Reshaping a minibinder against a DUF4258 protein

The target is a DUF4258 domain-containing protein from Bacillaceae: MKILQEIKKVLMGGNGYFVIGHHVKKRLLDRGYVKGDIIGVIYNGNVVEVQYDQTFKTLKYVIAGSDLDGHPMVIVVARLPQHVFKVVTVMPPLDKNRFDRCI

The starting design is an 89-residue minibinder: DEDDEPLSIPSWLHKTAKRIGKKIGKGLKKIRKEIKKLSPKERKNLKENIKHFRKLFRHMLKKSKSPEERRLARILLKFLDFAEKVLNQ

Computed backbone of the complex, before any changes:
Amino acid sequence: MKILQEIKKVLMGGNGYFVIGHHVKKRLLDRGYVKGDIIGVIYNGNVVEVQYDQTFKTLKYVIAGSDLDGHPMVIVVARLPQHVFKVVTVMPPLDKNRFDRCI
Amino acid sequence: DEDDEPLSIPSWLHKTAKRIGKKIGKGLKKIRKEIKKLSPKERKNLKENIKHFRKLFRHMLKKSKSPEERRLARILLKFLDFAEKVLNQ
């Protein structure tokens, strides 16, 4: 997918900016993640969902993959103006144990 | 947001690695100059991110099938080693 190639290029110091949001920085520590895990998922991962935020009129890309140690992780990257990509969410892997709603 | 933290390789580091090719010494001079411009917060962030990118570039050397990616990774590893030394001075 071309967007993942663009995200990887910006991560590597190409034209644009790749940043991590304040909320995500705090969540990394709470969940035992490090910034390197995000870098690994971007390099090894795949876009599994594209979301549109109607409030901010931005596209968000859900990227799932393994970090450089092989541990699964999911991140959400927002595309902002001026070639800015921002990590706005990190999540533990979604396996069979995820319950958003219970009947 | 003003509290957002850069996660990418600095563009000056990437551009220097691509431009220099075989003349690593000129690249090292550029790296030292750019590091002198960094604020203490930016220095701390770069120090922290160096270890993560070193791991990525070693992974690229092992796994990438692109000779161009591997060549860039070799240069960037040398630059990261030098940058770390300068940051620790």

The site has two neighboring parts. The binder's N-terminal loop runs along a target strand, making backbone hydrogen bonds to Phe18 and Ile20, while its acidic side chains pair with target Lys25, Lys35 and Lys86. The binder's third helix covers a hydrophobic patch formed by target Leu11, Met12, Ile39, Tyr43 and Leu68.

Every structure here, and every gain, loss or tie, is computed rather than measured. Each step makes replacements in the best binder so far, the incumbent.

Step 1 is Ile9→Leu + Phe53→Trp. Versus the starting design, this variant is predicted to be the stronger binder. Leu9 keeps the backbone hydrogen bond to target Leu11 and the contact with Met12, but leaves Gly13. Trp53 rests on target Ile39, where phenylalanine also reached Leu11. These contacts do not explain the gain, and neither replacement can be credited alone. Both carry forward.

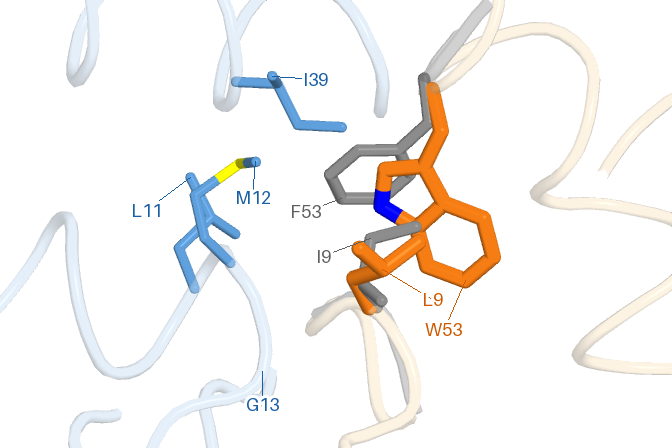
Ile9→Leu + Phe53→Trp, with old side chains in gray, new ones in orange, and target Leu11, Met12, Gly13 and Ile39 in blue. Here and below, any dashes link polar atoms that lie close in one sampled model; the discussion ignores those that don't recur across predictions.

In step 2, what Leu7→Ala + Leu56→Ile does is sharply reduce predicted binding. The variant cannot be placed reliably on the target. In the incumbent, Leu7 nestles among target Phe18, Lys35, Ile38 and Ile39, so alanine would probably leave a hollow. Isoleucine at 56 may also fit differently against target Ile39, Tyr43 and Leu68. Both leucines stay.

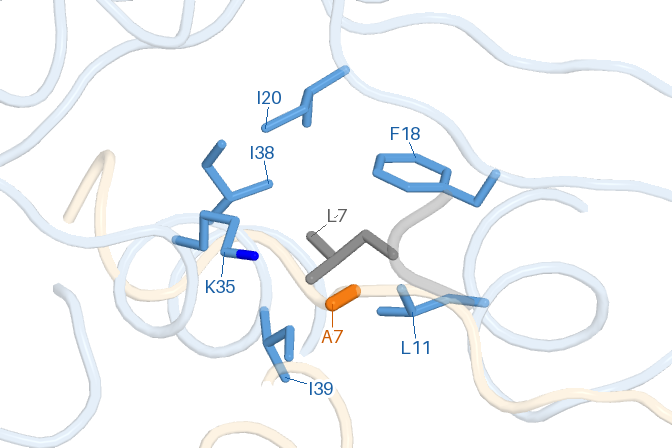
Leu7→Ala, overlaid on the incumbent's pose, among target Phe18, Ile20, Ile38 and Ile39.

Step 3 tries Leu9→Met + Leu56→Phe, which seems to leave modelled complex formation unaffected. Met9 reproduces leucine's contacts. Phe56 adds target Met12 to its neighbors, while binder His59 loses touch with target Tyr43. Larger hydrophobic side chains appear tolerable here, but the incumbent stands.

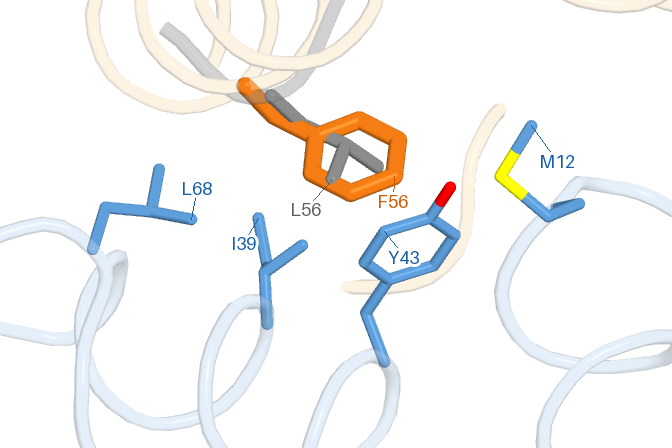
Leu56→Phe beside target Met12, Ile39, Tyr43 and Leu68.

If the binder undergoes Leu9→Ile + Leu56→Val, as in step 4, its complex is expected to form less readily. The shorter Val56 no longer reaches target Tyr43, and binder His59 and Glu69 lose that tyrosine too. This suggests Tyr43 needs covering, although the return to Ile9 may share the blame. Neither replacement is kept.

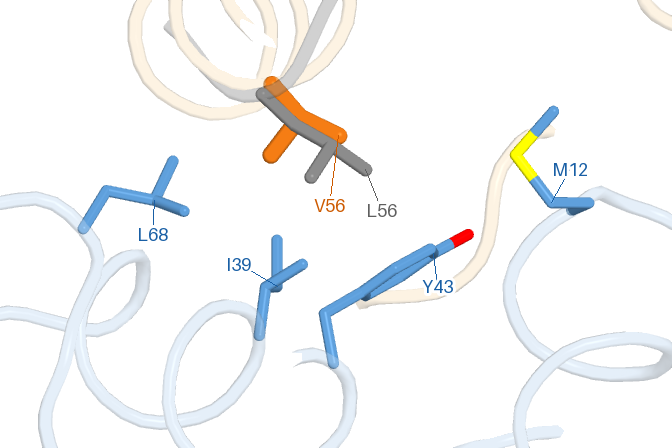
Leu56→Val beside target Met12, Ile39, Tyr43 and Leu68.

Step 5 compares Pro6→Tyr + Leu56→Lys with the incumbent. Its predicted binding is far worse, with no dependable bound structure, and it is dropped. Pro6 only grazes the target, whereas Leu56 sits on the hydrophobic patch. The cost of burying a charged lysine there is a plausible cause, though losing proline could also loosen the loop.

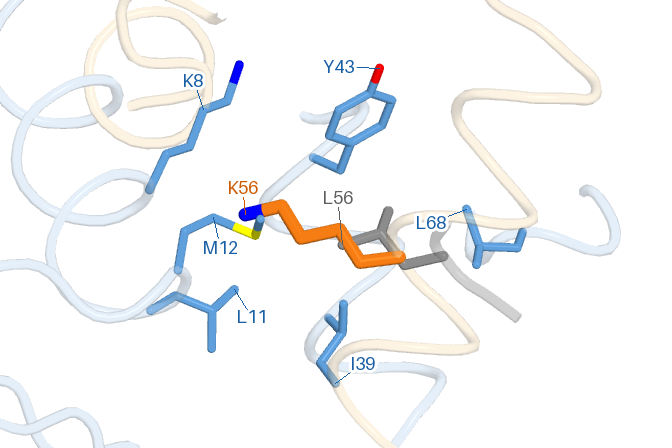
Leu56→Lys, overlaid on the incumbent's pose, near target Met12, Ile39, Tyr43 and Leu68.

With step 6's Asp1→Thr + Asp4→Ser + Glu5→Lys in place, computed binding is much weaker. The new geometry is uncertain, but in the incumbent Asp4 forms a salt bridge with target Lys86, and Glu5 with target Lys35. Removing three acids and adding a lysine likely turns attraction into repulsion. The acids stay.

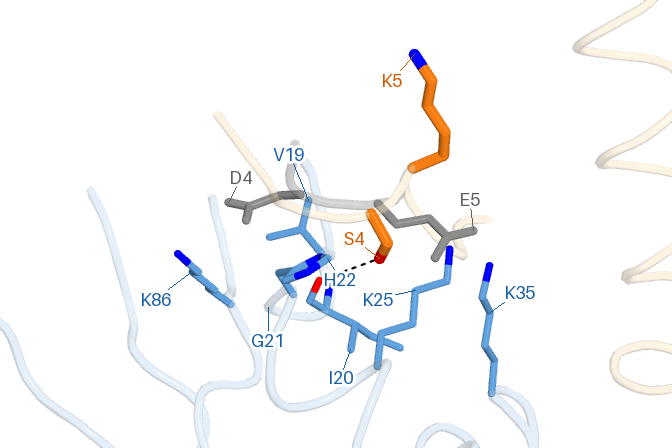
Asp4→Ser + Glu5→Lys near target Val19, Lys25, Lys35 and Lys86.

Step 7 brings Asp1→Asn + Ser8→Trp + His14→Ile, predicted to be a weaker binder than the incumbent. Trp8 lies against target Tyr17 and Phe18 but lacks serine's hydrogen bonds to the Phe18 backbone. Ile14, in the first helix, similarly trades a hydrogen bond to target Met12 for nonpolar contact, and position 1 hardly participates. The packing apparently fails to repay the lost bonds, and the variant is set aside.

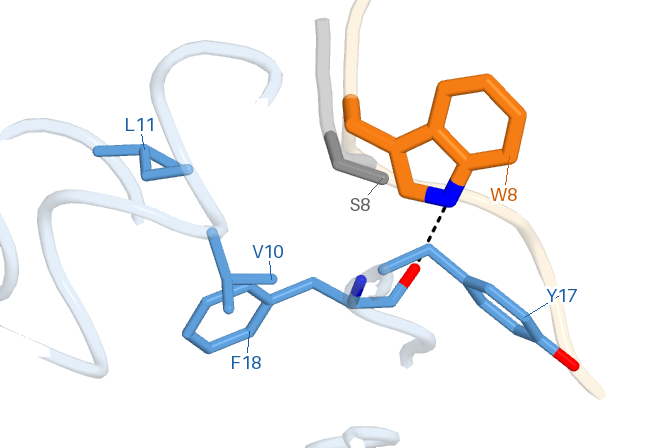
Ser8→Trp beside target Val10, Leu11, Tyr17 and Phe18.

What Asp4→Ser + His52→Phe does in step 8, basically, is leave predicted binding as it was. Ser4 gives up the salt bridge to target Lys86. Phe52 keeps histidine's packing on target Val34, Lys35 and Gly36 but loses its hydrogen bond to Gly36. A new backbone bond between binder Asp3 and target His22 may compensate. The incumbent remains.

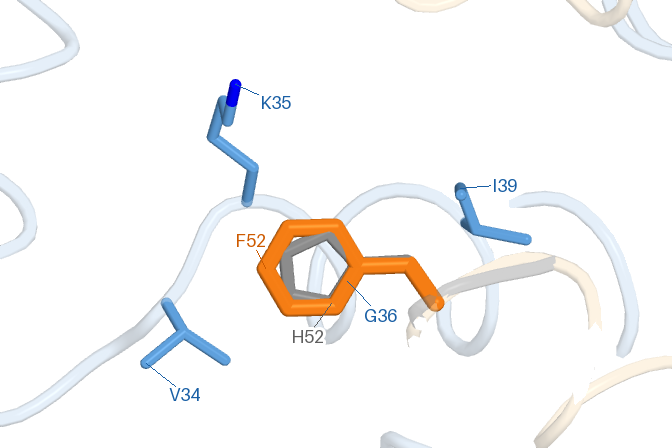
His52→Phe against target Val34, Lys35, Gly36 and Ile39.

Step 9, Asp4→Ile + Pro10→Thr, seems to strongly disfavor complex formation in the model. No trustworthy pose emerges, and both replacements are discarded. Since Ser4 was tolerated, the missing salt bridge is unlikely to be the whole story. Isoleucine may suit this spot poorly, or Pro10, which only skims target Gly13, may hold the loop in shape.

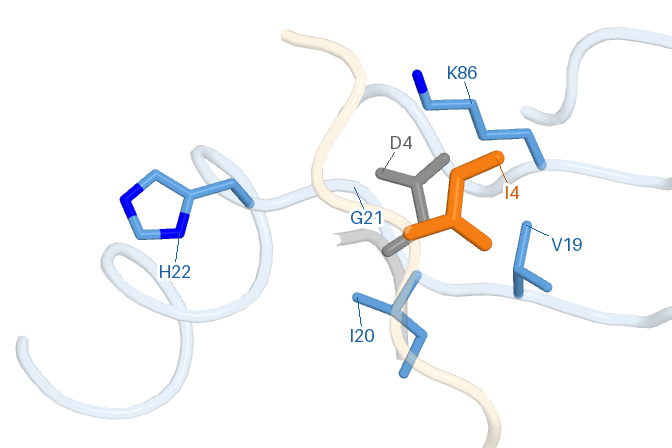
Asp4→Ile near target Val19, His22 and Lys86.

If the binder takes on Trp12→Phe + His14→Lys in step 10, its complex is predicted to form more readily. Both sit in the first helix. Lys14 leans on target Gly13 in place of histidine's hydrogen bond to the Met12 backbone, while position 12 has no lasting target contact before or after. Binder Leu56 now reaches target Met12, perhaps through a small shift in seating. This becomes the incumbent.

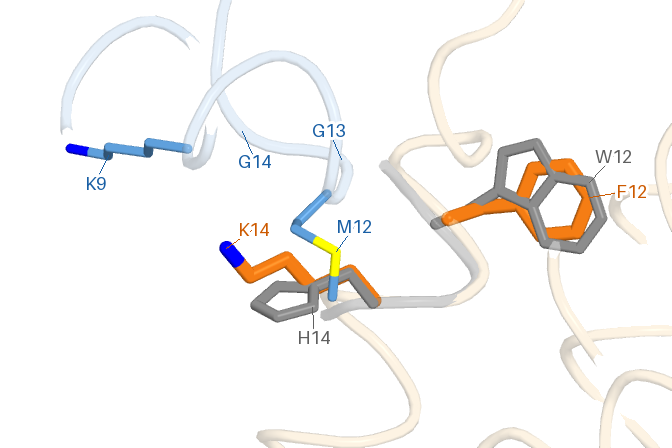
Trp12→Phe + His14→Lys, with target Lys9, Met12, Gly13 and Gly14.

Step 11 sets Leu28→Phe + Phe82→His against the new incumbent. Its computed binding is about equivalent. These positions, in the second and fourth helices, do not engage the target in either form, and the pair is not adopted.

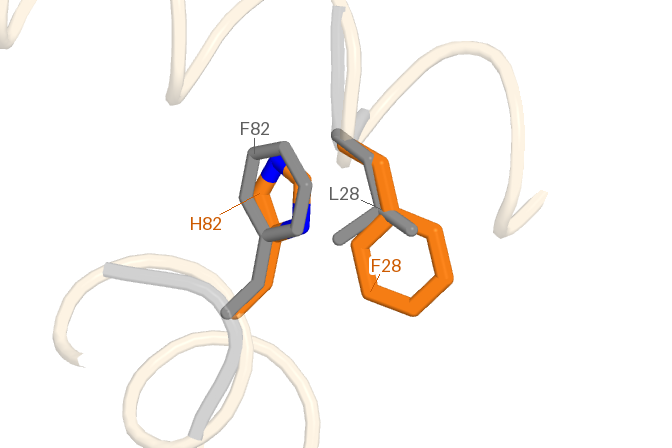
Leu28→Phe + Phe82→His, with no target residue near enough to draw.

With Leu9→Ile + Glu34→Lys in place at step 12, predicted binding is weaker. Ile9 keeps leucine's contacts, yet binder Trp53 and Leu56 both lose target Met12. Position 34, in the second helix, is off the interface. This is the second setback involving Ile9, suggesting that branching next to the backbone fits less well, though neither step isolates it. The incumbent holds.

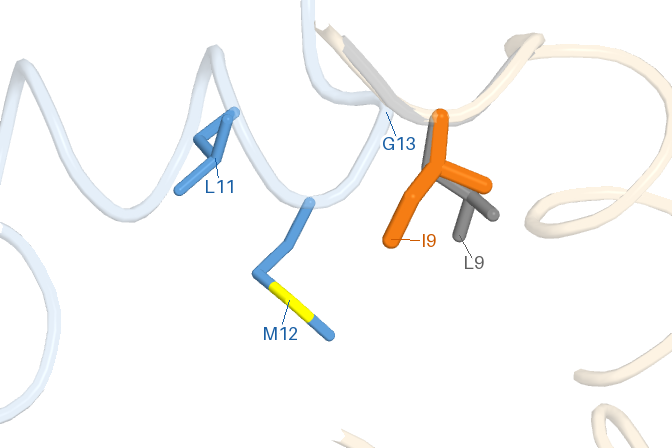
Leu9→Ile beside target Leu11, Met12 and Gly13.

Step 13's variant, Ser8→Thr + Leu9→Pro, is predicted to be by far the weaker binder. The backbone-to-backbone bonds from position 8 to target Phe18 and from position 9 to target Leu11 both vanish. Proline has no amide hydrogen and restricts backbone shape, making it the likelier culprit. Binder Lys14 finds new target contacts, evidently too little to compensate, and the variant is rejected.

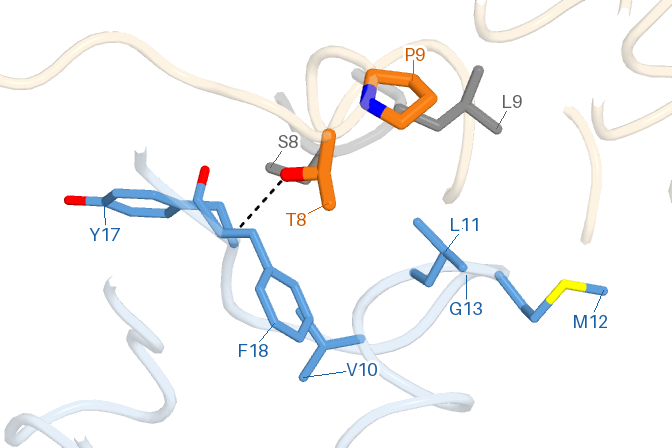
Ser8→Thr + Leu9→Pro beside target Leu11, Met12, Tyr17 and Phe18.

In step 14, the effect of Asp1→Glu + Glu5→Ile + Ser64→Met is to reduce modelled binding. Positions 1 and 64 are peripheral loop residues. Ile5 retains the backbone bond to target Ile20 but cannot form glutamate's salt bridges with Lys25 and Lys35. That probably matters, although binder Glu69 also loses its hydrogen bond to target Tyr43. Nothing carries forward.

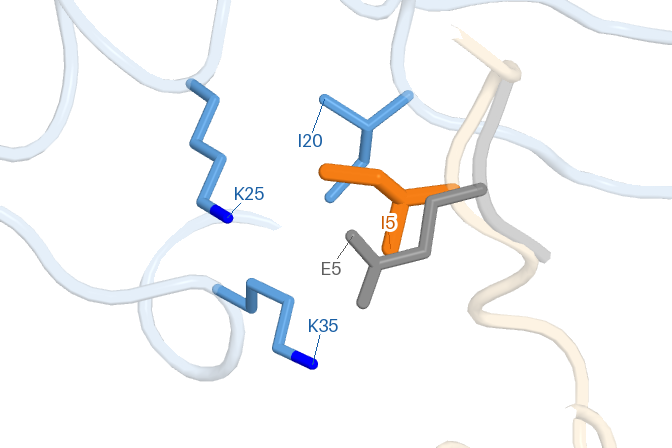
Glu5→Ile near target Ile20, Lys25 and Lys35.

Step 15, Asp4→Ser + Pro6→Val + Asn49→Asp, seems to disfavor computed complex formation. Ser4 again forfeits target Lys86, and Val6 stays marginal. Asp49, in the third helix, turns a hydrogen bond with target Lys35 into a salt bridge, but binder Glu48 loses its own bridge and His52 its contact with that lysine. The new acid may simply compete for an occupied partner. The incumbent is retained.

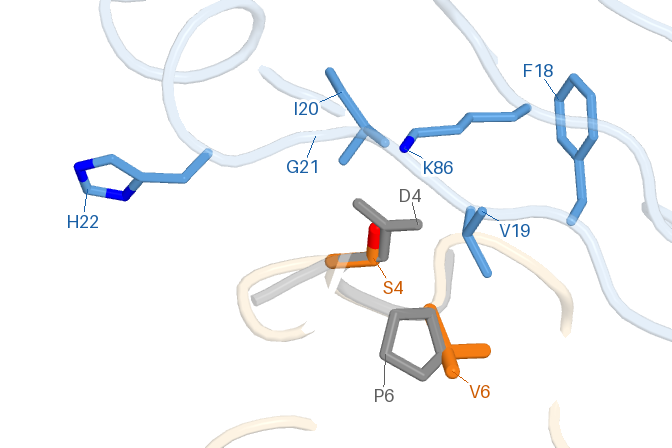
Asp4→Ser + Pro6→Val near target Phe18, Val19, His22 and Lys86.

If the binder undergoes step 16's Pro6→Val + Arg43→Lys + His59→Lys, its complex is expected to form far less readily. There is no reliable structure to inspect. In the incumbent, Arg43 is off the interface, while His59 lays its ring against target Tyr43 and Leu68, a role a flexible, charged lysine may fill poorly. Val6 also featured in the previous loss, so the cause is unsettled. All three are dropped.

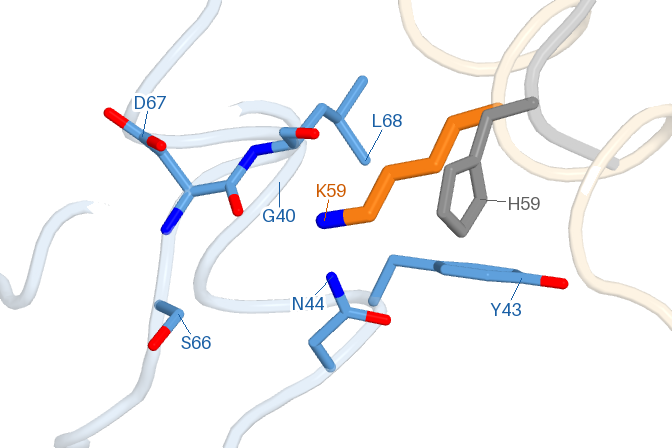
His59→Lys, overlaid on the incumbent's pose, near target Tyr43, Asn44 and Leu68.

Step 17 weighs Ile20→Tyr + Leu28→Phe + Pro40→Lys against the incumbent. Its predicted binding is better, and all three are kept. They lie in the binder's first, second and third helices, and none steadily touches the target, so contacts offer no explanation. An effect on the binder's own fold is possible.

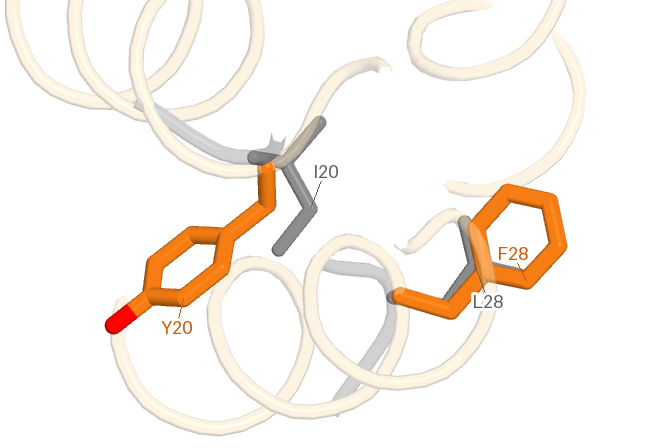
Binder Ile20→Tyr + Leu28→Phe, with no target residue near enough to draw.

With Lys62→Arg + Phe82→His in place at step 18, computed binding is about the same. Neither position, in the third and fourth helices, engages the target. Binder Glu69 gains some packing against target Tyr43 without evident benefit, and the incumbent stays.

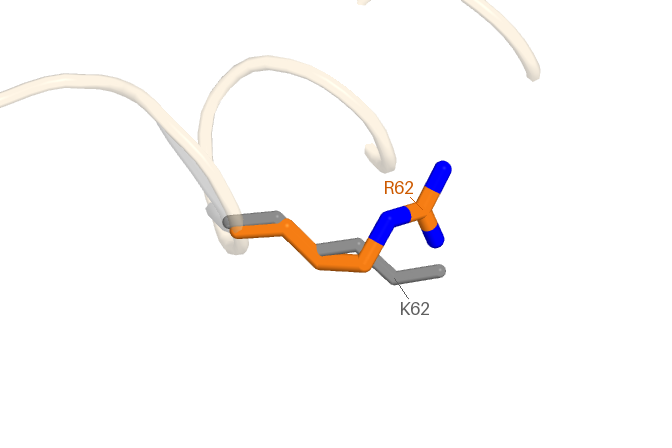
Lys62→Arg, with no target residue near enough to draw.

The best design is therefore the one from step 17, predicted to bind far better than the start, with a confidently modelled interface. It carries Ile9→Leu + Trp12→Phe + His14→Lys + Ile20→Tyr + Leu28→Phe + Pro40→Lys + Phe53→Trp.

Its sequence is: DEDDEPLSLPSFLKKTAKRYGKKIGKGFKKIRKEIKKLSKKERKNLKENIKHWRKLFRHMLKKSKSPEERRLARILLKFLDFAEKVLNQ

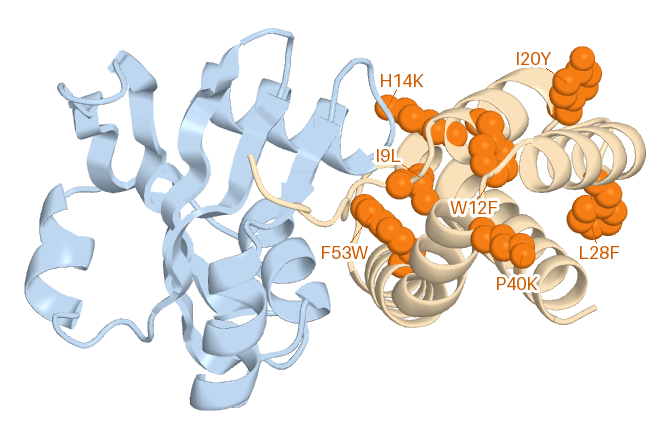
The final complex, with the target in pale blue, the binder in pale orange, and side chains changed from the start as orange spheres.

For this target, the predictions favor a binder loop whose backbone bonds to target Ile20, Phe18 and Leu11 through positions 5, 7, 8 and 9. They favor an acid at 5 facing target Lys25 and Lys35, a substantial hydrophobic side chain at 7, a small serine at 8 and leucine at 9. The acid at 4 looks more negotiable.

Along the third helix, they favor bulky nonpolar side chains over the patch around target Met12, Ile39 and Tyr43: tryptophan at 53 and leucine or phenylalanine at 56, beside the untested Phe57 and Met60. Around the rim, binder Glu48, Asn49 and His52 engage target Lys35, binder Lys55 pairs with target Asp69, and binder His59 and Glu69 meet target Tyr43. Positions away from the interface can matter too.

The predictions argue against proline or isoleucine at binder position 9, tryptophan at 8, shrinking 7 or 56, lysine at 56 or 59, and stripping the loop of its negative charge or its prolines. Because the replacements always came in groups, each of these preferences remains an inference.